Side-chain swaps in a minibinder for a pentapeptide repeat protein

The target is a pentapeptide repeat-containing protein from Bacillaceae.

Target sequence: MSGKIKIEQPKIPQDLTQANFQEIYYQDEPYLESCIITNCTIDREKMDKIVLSQVVFKNVTFSDVSFRNIELTDVIFDHCDLTNADFMGGSIHRVEFKESKLLGINLSDASLGNVFFENCNLNLSAFGYSSLKQVRFDHCSLEKC

Starting binder, 63 residues: NEKPDVVFNSPAIEHLSEELQNELNLVLSKVAKKVDVVEVISSLKGKSEEEVREKIKELEKLI

Structure prediction before any mutation:
Amino acid sequence: MSGKIKIEQPKIPQDLTQANFQEIYYQDEPYLESCIITNCTIDREKMDKIVLSQVVFKNVTFSDVSFRNIELTDVIFDHCDLTNADFMGGSIHRVEFKESKLLGINLSDASLGNVFFENCNLNLSAFGYSSLKQVRFDHCSLEKC
Amino acid sequence: NEKPDVVFNSPAIEHLSEELQNELNLVLSKVAKKVDVVEVISSLKGKSEEEVREKIKELEKLI
């Protein structure tokens, strides 16, 4: 029997407000909280230390994004495309990546706690020098060139 | 009895016995800060159980 681990799921409120990623610029410090963002493309955004708390992304493409030192707490990426997204140095806690394309995602130098990757394409991804606690990879593609 | 911090249920290693998969998950959990655990799992695709056991011995030296 494989060693099953218990992963704390994202703690997401039931009534999330539909939002637009550009709302992250409303604050002096870039953050989004308690919202759902759907069916869009986030294109060529480069921001250091953005903070996402209780956020759901569904059917979202992140094109040419760099979010180094990103802070994710209670976040879900569902049917998202994060190809070559740069999350280096990220702090990622209680996050689910579901049915998502994570091809070439950079998660190096990151801290992951209670993270579930389910049915994701993680080909060419980077996890070097990362701390992983309570992390599960189910039915993920993990090819390297 | 030991529980790993990282668990892979991946097509890359599904050909290995359950016992060997558990051993692999345990050693990867112990060396996760020193190696890219996804890169290691990827490199084991299609490897024999003997080759995987040899890799585990190499990884154990990093603990």

Every structure and binding effect described here is computed, not measured.

The first trial swaps binder D to Y at position 36 and S to N at position 42. In a loop, D36 hydrogen bonds to the backbone of target F127 and G128, while S42, in the second helix, does the same with target L142 and K144. The design ranks far lower, with no reliable bound structure, and is dropped. Larger side chains may not fit so close to the target backbone.

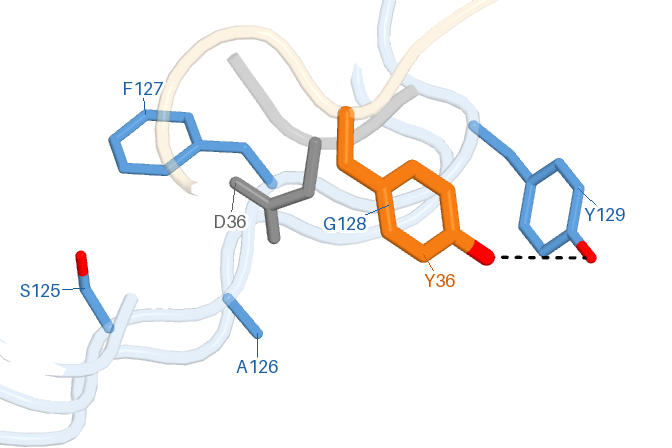
D to Y at position 36 near target F127 and G128, with the old side chain gray, the new one orange and target residues blue. Each close-up shows one of several predicted models, with close polar atoms joined by dashes; only those that persist from model to model count as bonds in the text.

Two swaps in the binder's strand come next: V to L at position 7 and F to L at position 8. V7 touches target G3 and I5 and pairs its backbone with target V135 and F137; F8 rests against target F137 and L142. By the model, this variant is much less likely to bind. No convincing complex emerges, perhaps because leucine cannot replace the broad aromatic ring. The starting design remains the parent sequence, on which new swaps are made.

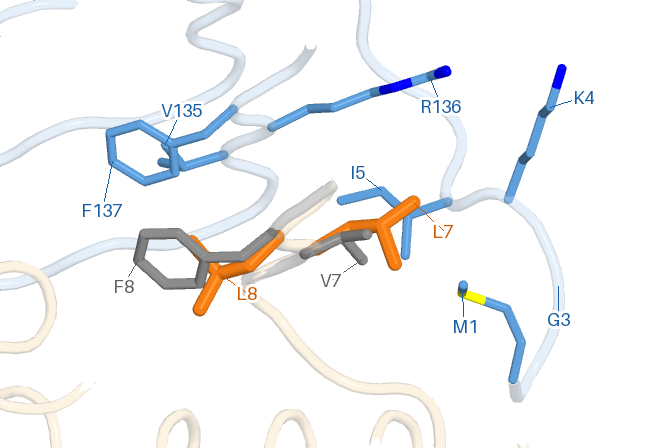
V to L at position 7 and F to L at position 8, with target I5, V135 and F137.

The third trial changes V to I at position 6 and N to Y at position 22. V6 sits in the strand against target L132 and F137, and N22, in the first helix, hydrogen bonds to the backbone of target G3. The design ranks higher and becomes the parent sequence. I6 keeps both partners, and its extra carbon may fill the space better. Y22 only grazes target M1, and binder E18 loses its bond to target S2, so those polar contacts look dispensable.

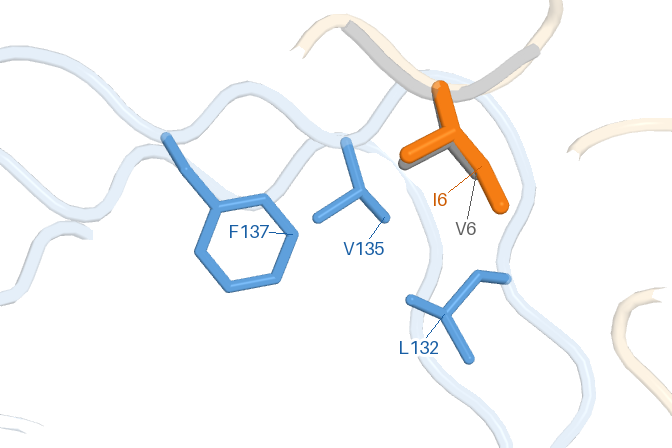
V to I at position 6, with target L132, V135 and F137.

I to L at position 6 is paired with N to I at position 9. I6 contacts target L132 and F137, while N9, further along the strand, lies against target D138 and pairs its backbone with target F137 and H139. The modelled interaction gets much weaker, and neither swap stays. I9 preserves the contacts, but L6 trades target F137 for V135. Either the altered branching or a greasy group beside an aspartate could be responsible.

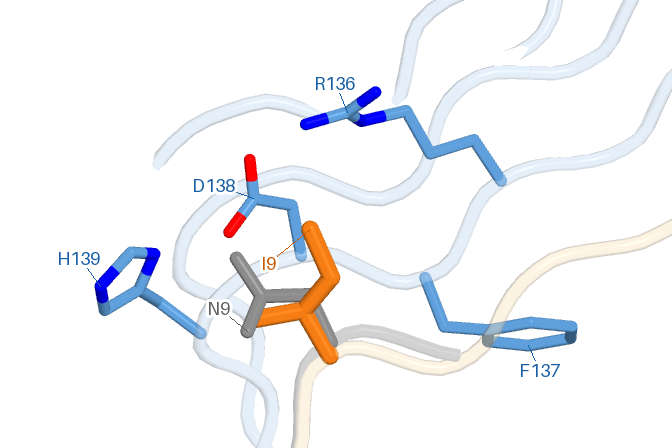
N to I at position 9, with target F137, D138 and H139.

The next trial takes N to H at position 9, beside target D138, and Y to I at position 22, where tyrosine brushes target M1. The predicted effect is negative, so the parent sequence stands. H9 keeps the strand pairing and hydrogen bonds to target D138, while I22 has no lasting contact. These contacts do not readily explain the decline.

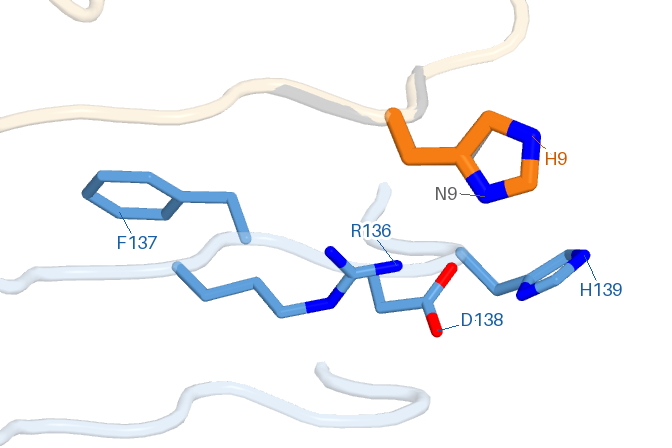
N to H at position 9, with target R136 through H139.

Two loop residues change together, N to S at position 1 and S to G at position 10. N1 has no stable partner, and S10 only skims target C140 and L142. The ranking is essentially unchanged, and the swaps are not kept. S1 stays free, G10 grazes target H139, and binder P11 and S42 settle against target H139 and L142, respectively. The serine at position 10 seems to contribute little.

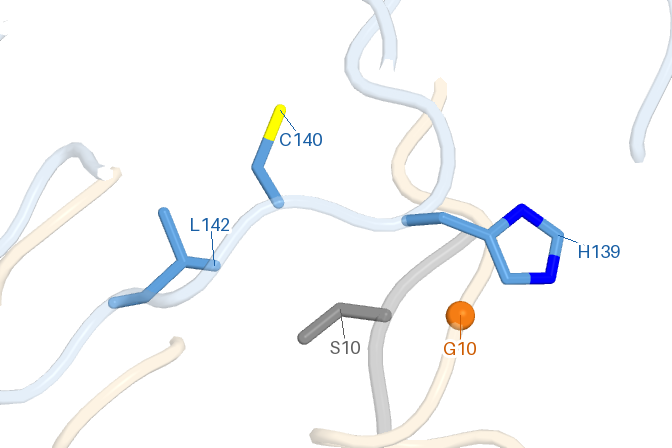
S to G at position 10, with target H139, C140 and L142.

D to L at position 36 comes with E to K at position 39. D36 bonds to the backbone of target F127 and G128, and E39, in the second helix, lightly touches target K144. The pair is computed to be unfavorable and is discarded. L36 keeps its neighbors, but its side chain cannot hydrogen bond. K39 meets target C145, as do binder V38 and S42, while binder I6 and V38 lose target F137. Removing a polar anchor may let the binder shift.

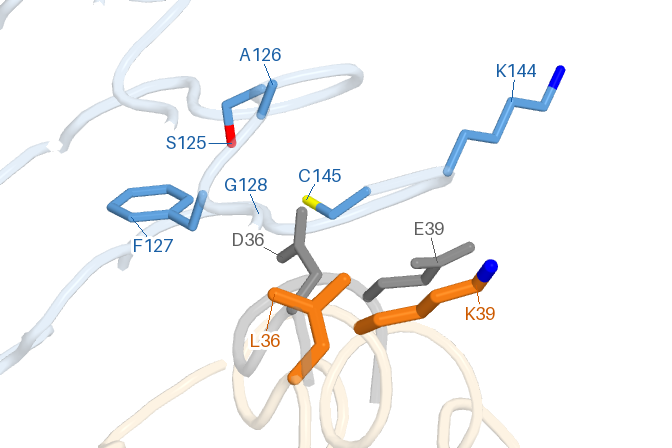
D to L at position 36 and E to K at position 39, with target F127, G128, K144 and C145.

The eighth trial swaps A to S at position 32 and R to E at position 53. A32, in a loop, just reaches target S130; R53, in the third helix, makes no persistent target contact. The modelled interaction gets stronger, and both swaps join the parent sequence. S32 lightly touches target S130, S131 and L132, and E53 remains out of contact. A small hydroxyl may suit this partly polar patch, or the charge reversal may help indirectly; the contacts leave it open.

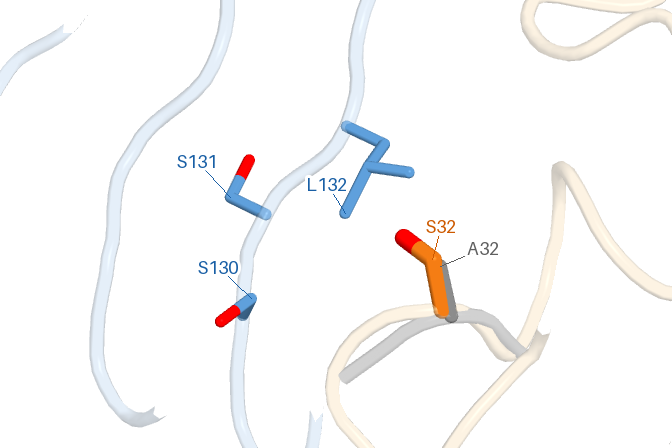
A to S at position 32, with target S130, S131 and L132.

In the second helix, V to M at position 37 accompanies E to I at position 39. V37 grazes target L132, and E39 lies against target K144. The result ranks far lower and is set aside. M37 brushes target F127 and L132, and I39 still meets target K144, but binder S42 loses its hydrogen bonds to the target backbone and V38 loses target F137 while gaining K144. The helix probably sits differently, and it no longer offers this acid to the lysine.

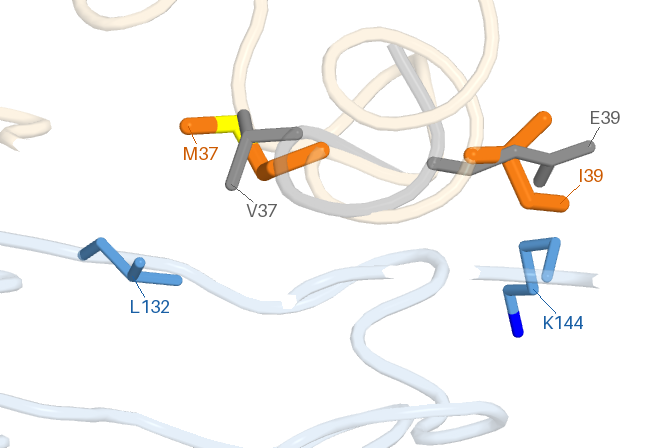
V to M at position 37 and E to I at position 39, with target L132 and K144.

Next are F to N at position 8 and I to L at position 41. Both old residues touch target L142, I41 from the second helix, and F8 also meets target F137. The predicted effect is strongly negative, leaving the parent sequence in place. The model cannot place the binder reliably, as with the earlier replacement of F8. That suggests the ring matters, though neither trial changes it alone.

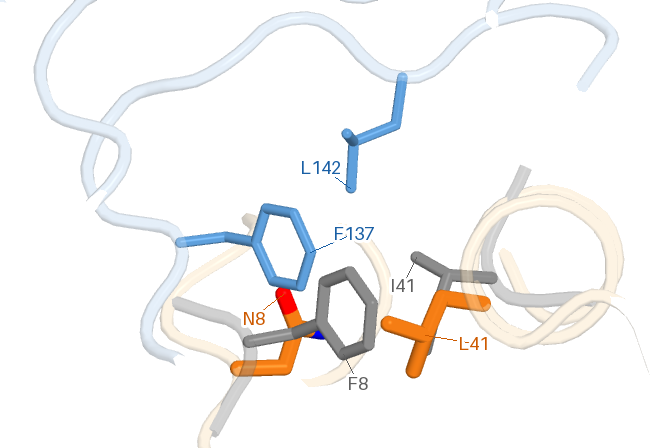
F to N at position 8 and I to L at position 41, with target F137 and L142.

Another trial combines S to L at position 32 with K to R at position 45. S32 skims target S130 through L132, and K45, in a loop, forms a salt bridge with target E143. Binding is much less likely, by the model, and both swaps are dropped. There is no dependable complex to inspect. Arginine keeps the positive charge, so leucine's bulk is the more natural suspect.

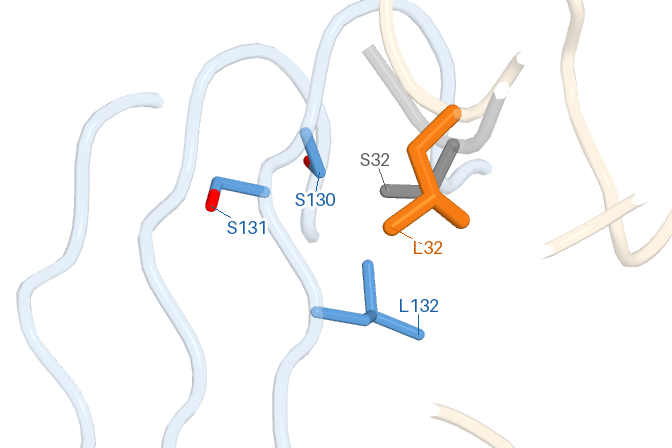
S to L at position 32, with target S130, S131 and L132.

P to N at position 4 is tried with S to Y at position 42. P4, in the loop before the strand, brushes target I5, and S42 bonds to the backbone of target L142 and K144. This design ranks far below the parent sequence. N4 makes only faint contacts, while Y42 lies along target L142 through K144 and hydrogen bonds to E143. That may be poor compensation for serine's bonds to the backbone, and losing proline could also loosen the loop.

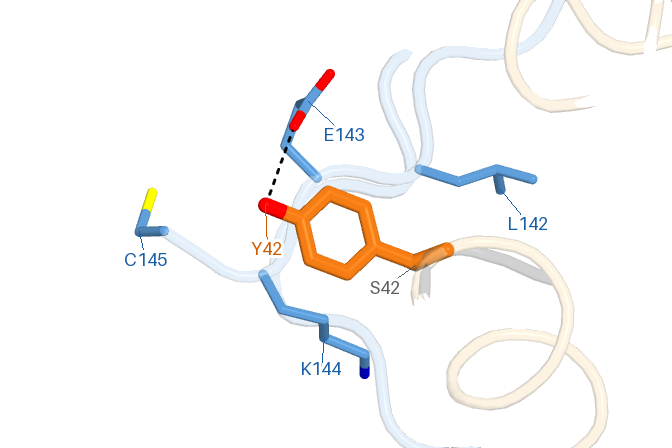
S to Y at position 42, with target L142, E143 and K144.

The following trial makes V to T at position 7 and V to R at position 37. V7 rests on target G3 and I5, and V37 just reaches target L132. The modelled interaction weakens sharply, so both valines stay. T7 retains the backbone pairing but loses valine's packing. R37 bonds to the backbone of target L132, while binder V38 leaves target L142 and binder K33 leaves target S131. Lost packing plausibly outweighs new contacts around target C140 and C145.

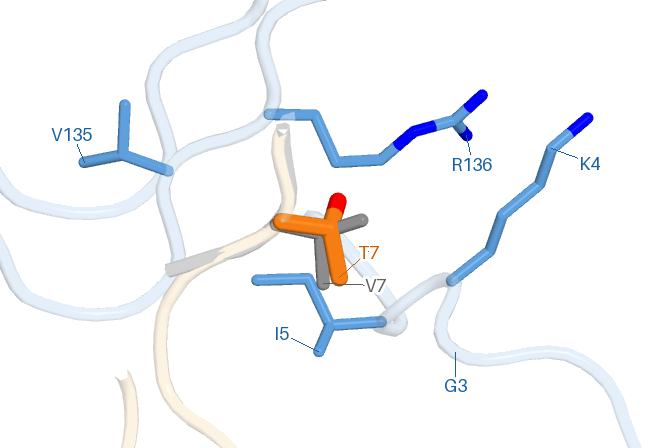
V to T at position 7, with target G3, I5 and V135.

Threonine enters twice, as D to T at position 5 and V to T at position 37. D5, just before the strand, touches target K133, pairs its backbone with target Q134 and V135, and makes a further hydrogen bond to Q134. V37 grazes target L132. The change is computed to be unfavorable and is not adopted. The threonines keep these contacts except the extra bond to Q134. Losing that bond, or the negative charge near target K133, may be the cost.

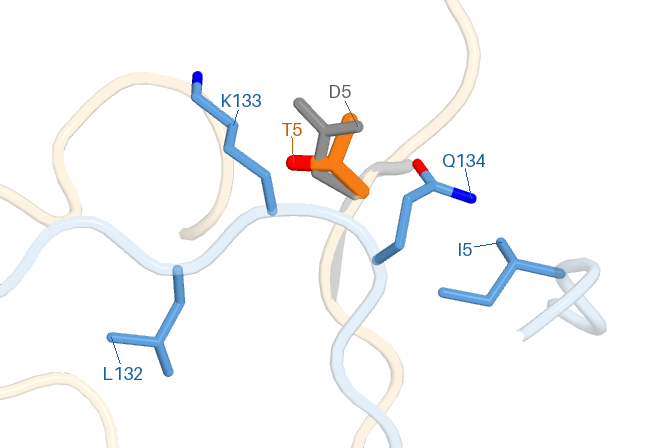
D to T at position 5, with target K133 and Q134.

Neighboring loop residues change next, S to H at position 32 and K to N at position 33. S32 lightly contacts target S130 through L132, and K33 leans on target S131. The variant ranks far lower and is abandoned. H32 gains hydrogen bonds to the backbone of target S130 and L132, whereas N33 only skims target Y129 and S130. The larger residue at 32 may strain the loop, or the lysine's contact may be missed.

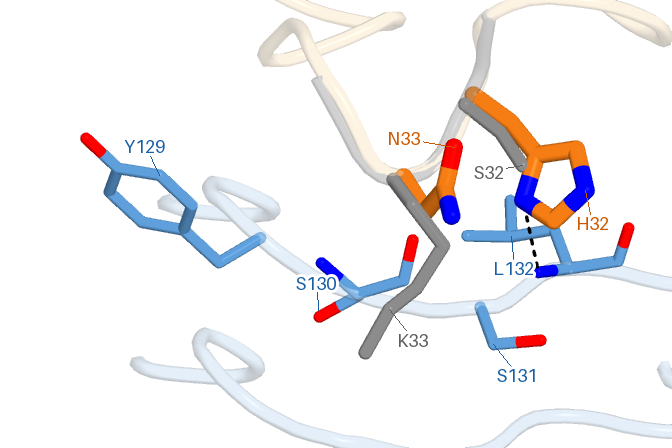
S to H at position 32 and K to N at position 33, with target Y129 through L132.

N to Q at position 9 goes with D to N at position 36. N9 sits against target D138, and D36 bonds to the backbone of target F127 and G128. The predicted effect is large and negative, and the parent sequence is retained. Q9 adds a hydrogen bond to target R136; N36 touches target A126 and keeps the F127 bond but loses G128. A charged carboxylate may hold this backbone better than an amide does.

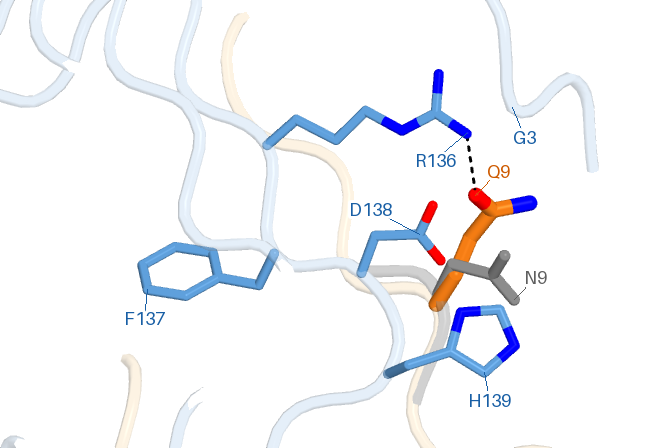
N to Q at position 9, with target R136 and D138.

Then come N to M at position 9, next to target D138, and S to T at position 32, where serine brushes target S130 through L132. The model finds this design less likely to bind, and it is not carried forward. M9 keeps asparagine's contacts, and T32 bonds to the backbone of target S130 and presses on L132. The contacts offer no clear explanation, although both side chains have grown.

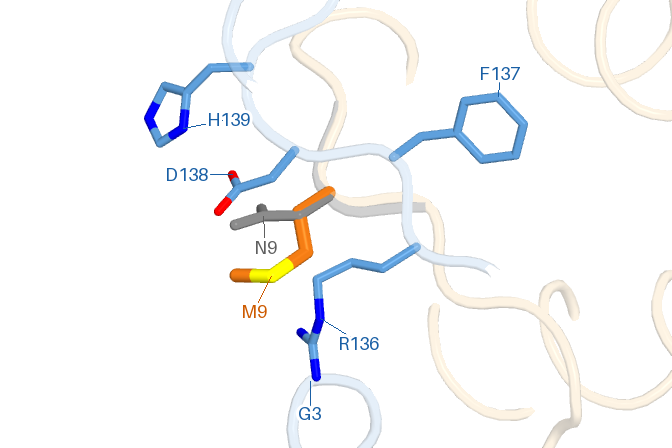
N to M at position 9, with target F137, D138 and H139.

V to E at position 7 is combined with S to V at position 10. V7 contacts target G3 and I5, while S10 scarcely reaches target C140 and L142. The design ranks higher, and both swaps are kept. E7 preserves the strand pairing, lies against target K4, I5 and R136, and hydrogen bonds to the backbone of I5. V10 nestles against target F137, C140 and L142. An acid probably suits the basic neighbors, and valine extends the hydrophobic cluster, but their contributions cannot be separated.

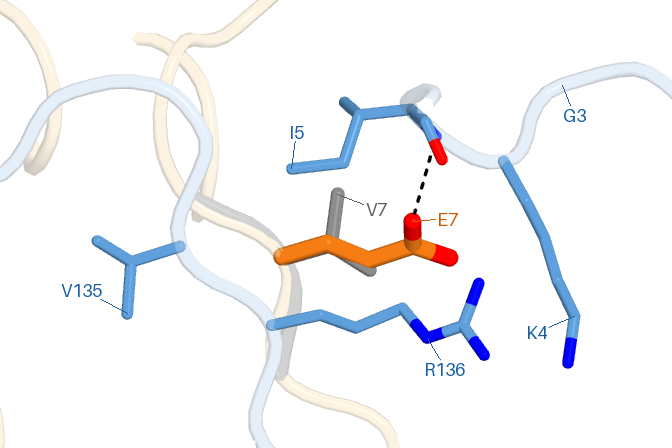
V to E at position 7, with target K4, I5 and R136.

That design is the best overall and ranks far higher than the start. It carries the new residues I6, E7, V10, Y22, S32 and E53.

Final binder: NEKPDIEFNVPAIEHLSEELQYELNLVLSKVSKKVDVVEVISSLKGKSEEEVEEKIKELEKLI

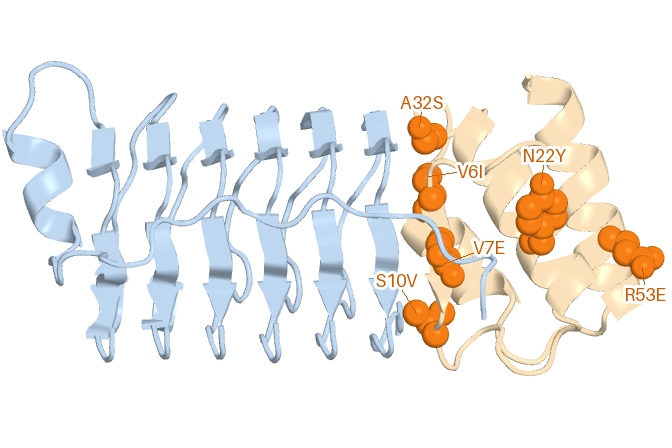
The whole final complex, with the target pale blue, the binder pale orange and side chains that differ from the start as orange spheres.

The predictions favor a binder whose positions 5, 7 and 9 pair backbone to backbone with the target between Q134 and H139, and whose hydrophobic side chains cover target F127, L132, F137 and L142. That cover comes from isoleucine at 6, an aromatic ring at 8, valine at 10, and V38 and I41 on the second helix. Around it, they favor short polar side chains that bond to the target backbone, aspartate at 36 and serine at 42, along with asparagine at 9 and a small residue at 32. Charges complement their surroundings: binder D5 near target K133, E7 near target K4 and R136, E39 near target K144, and K45 opposite target E143.

Because swaps come in pairs, the advice for any single position is an inference. Still, the predictions argue against removing the ring at 8, replacing D36 or V37, enlarging the residues at 9 or 42, or going beyond serine's size at 32. Several designs gain hydrogen bonds and still rank lower, so the model appears to favor new contacts that leave the existing packing and backbone bonds intact.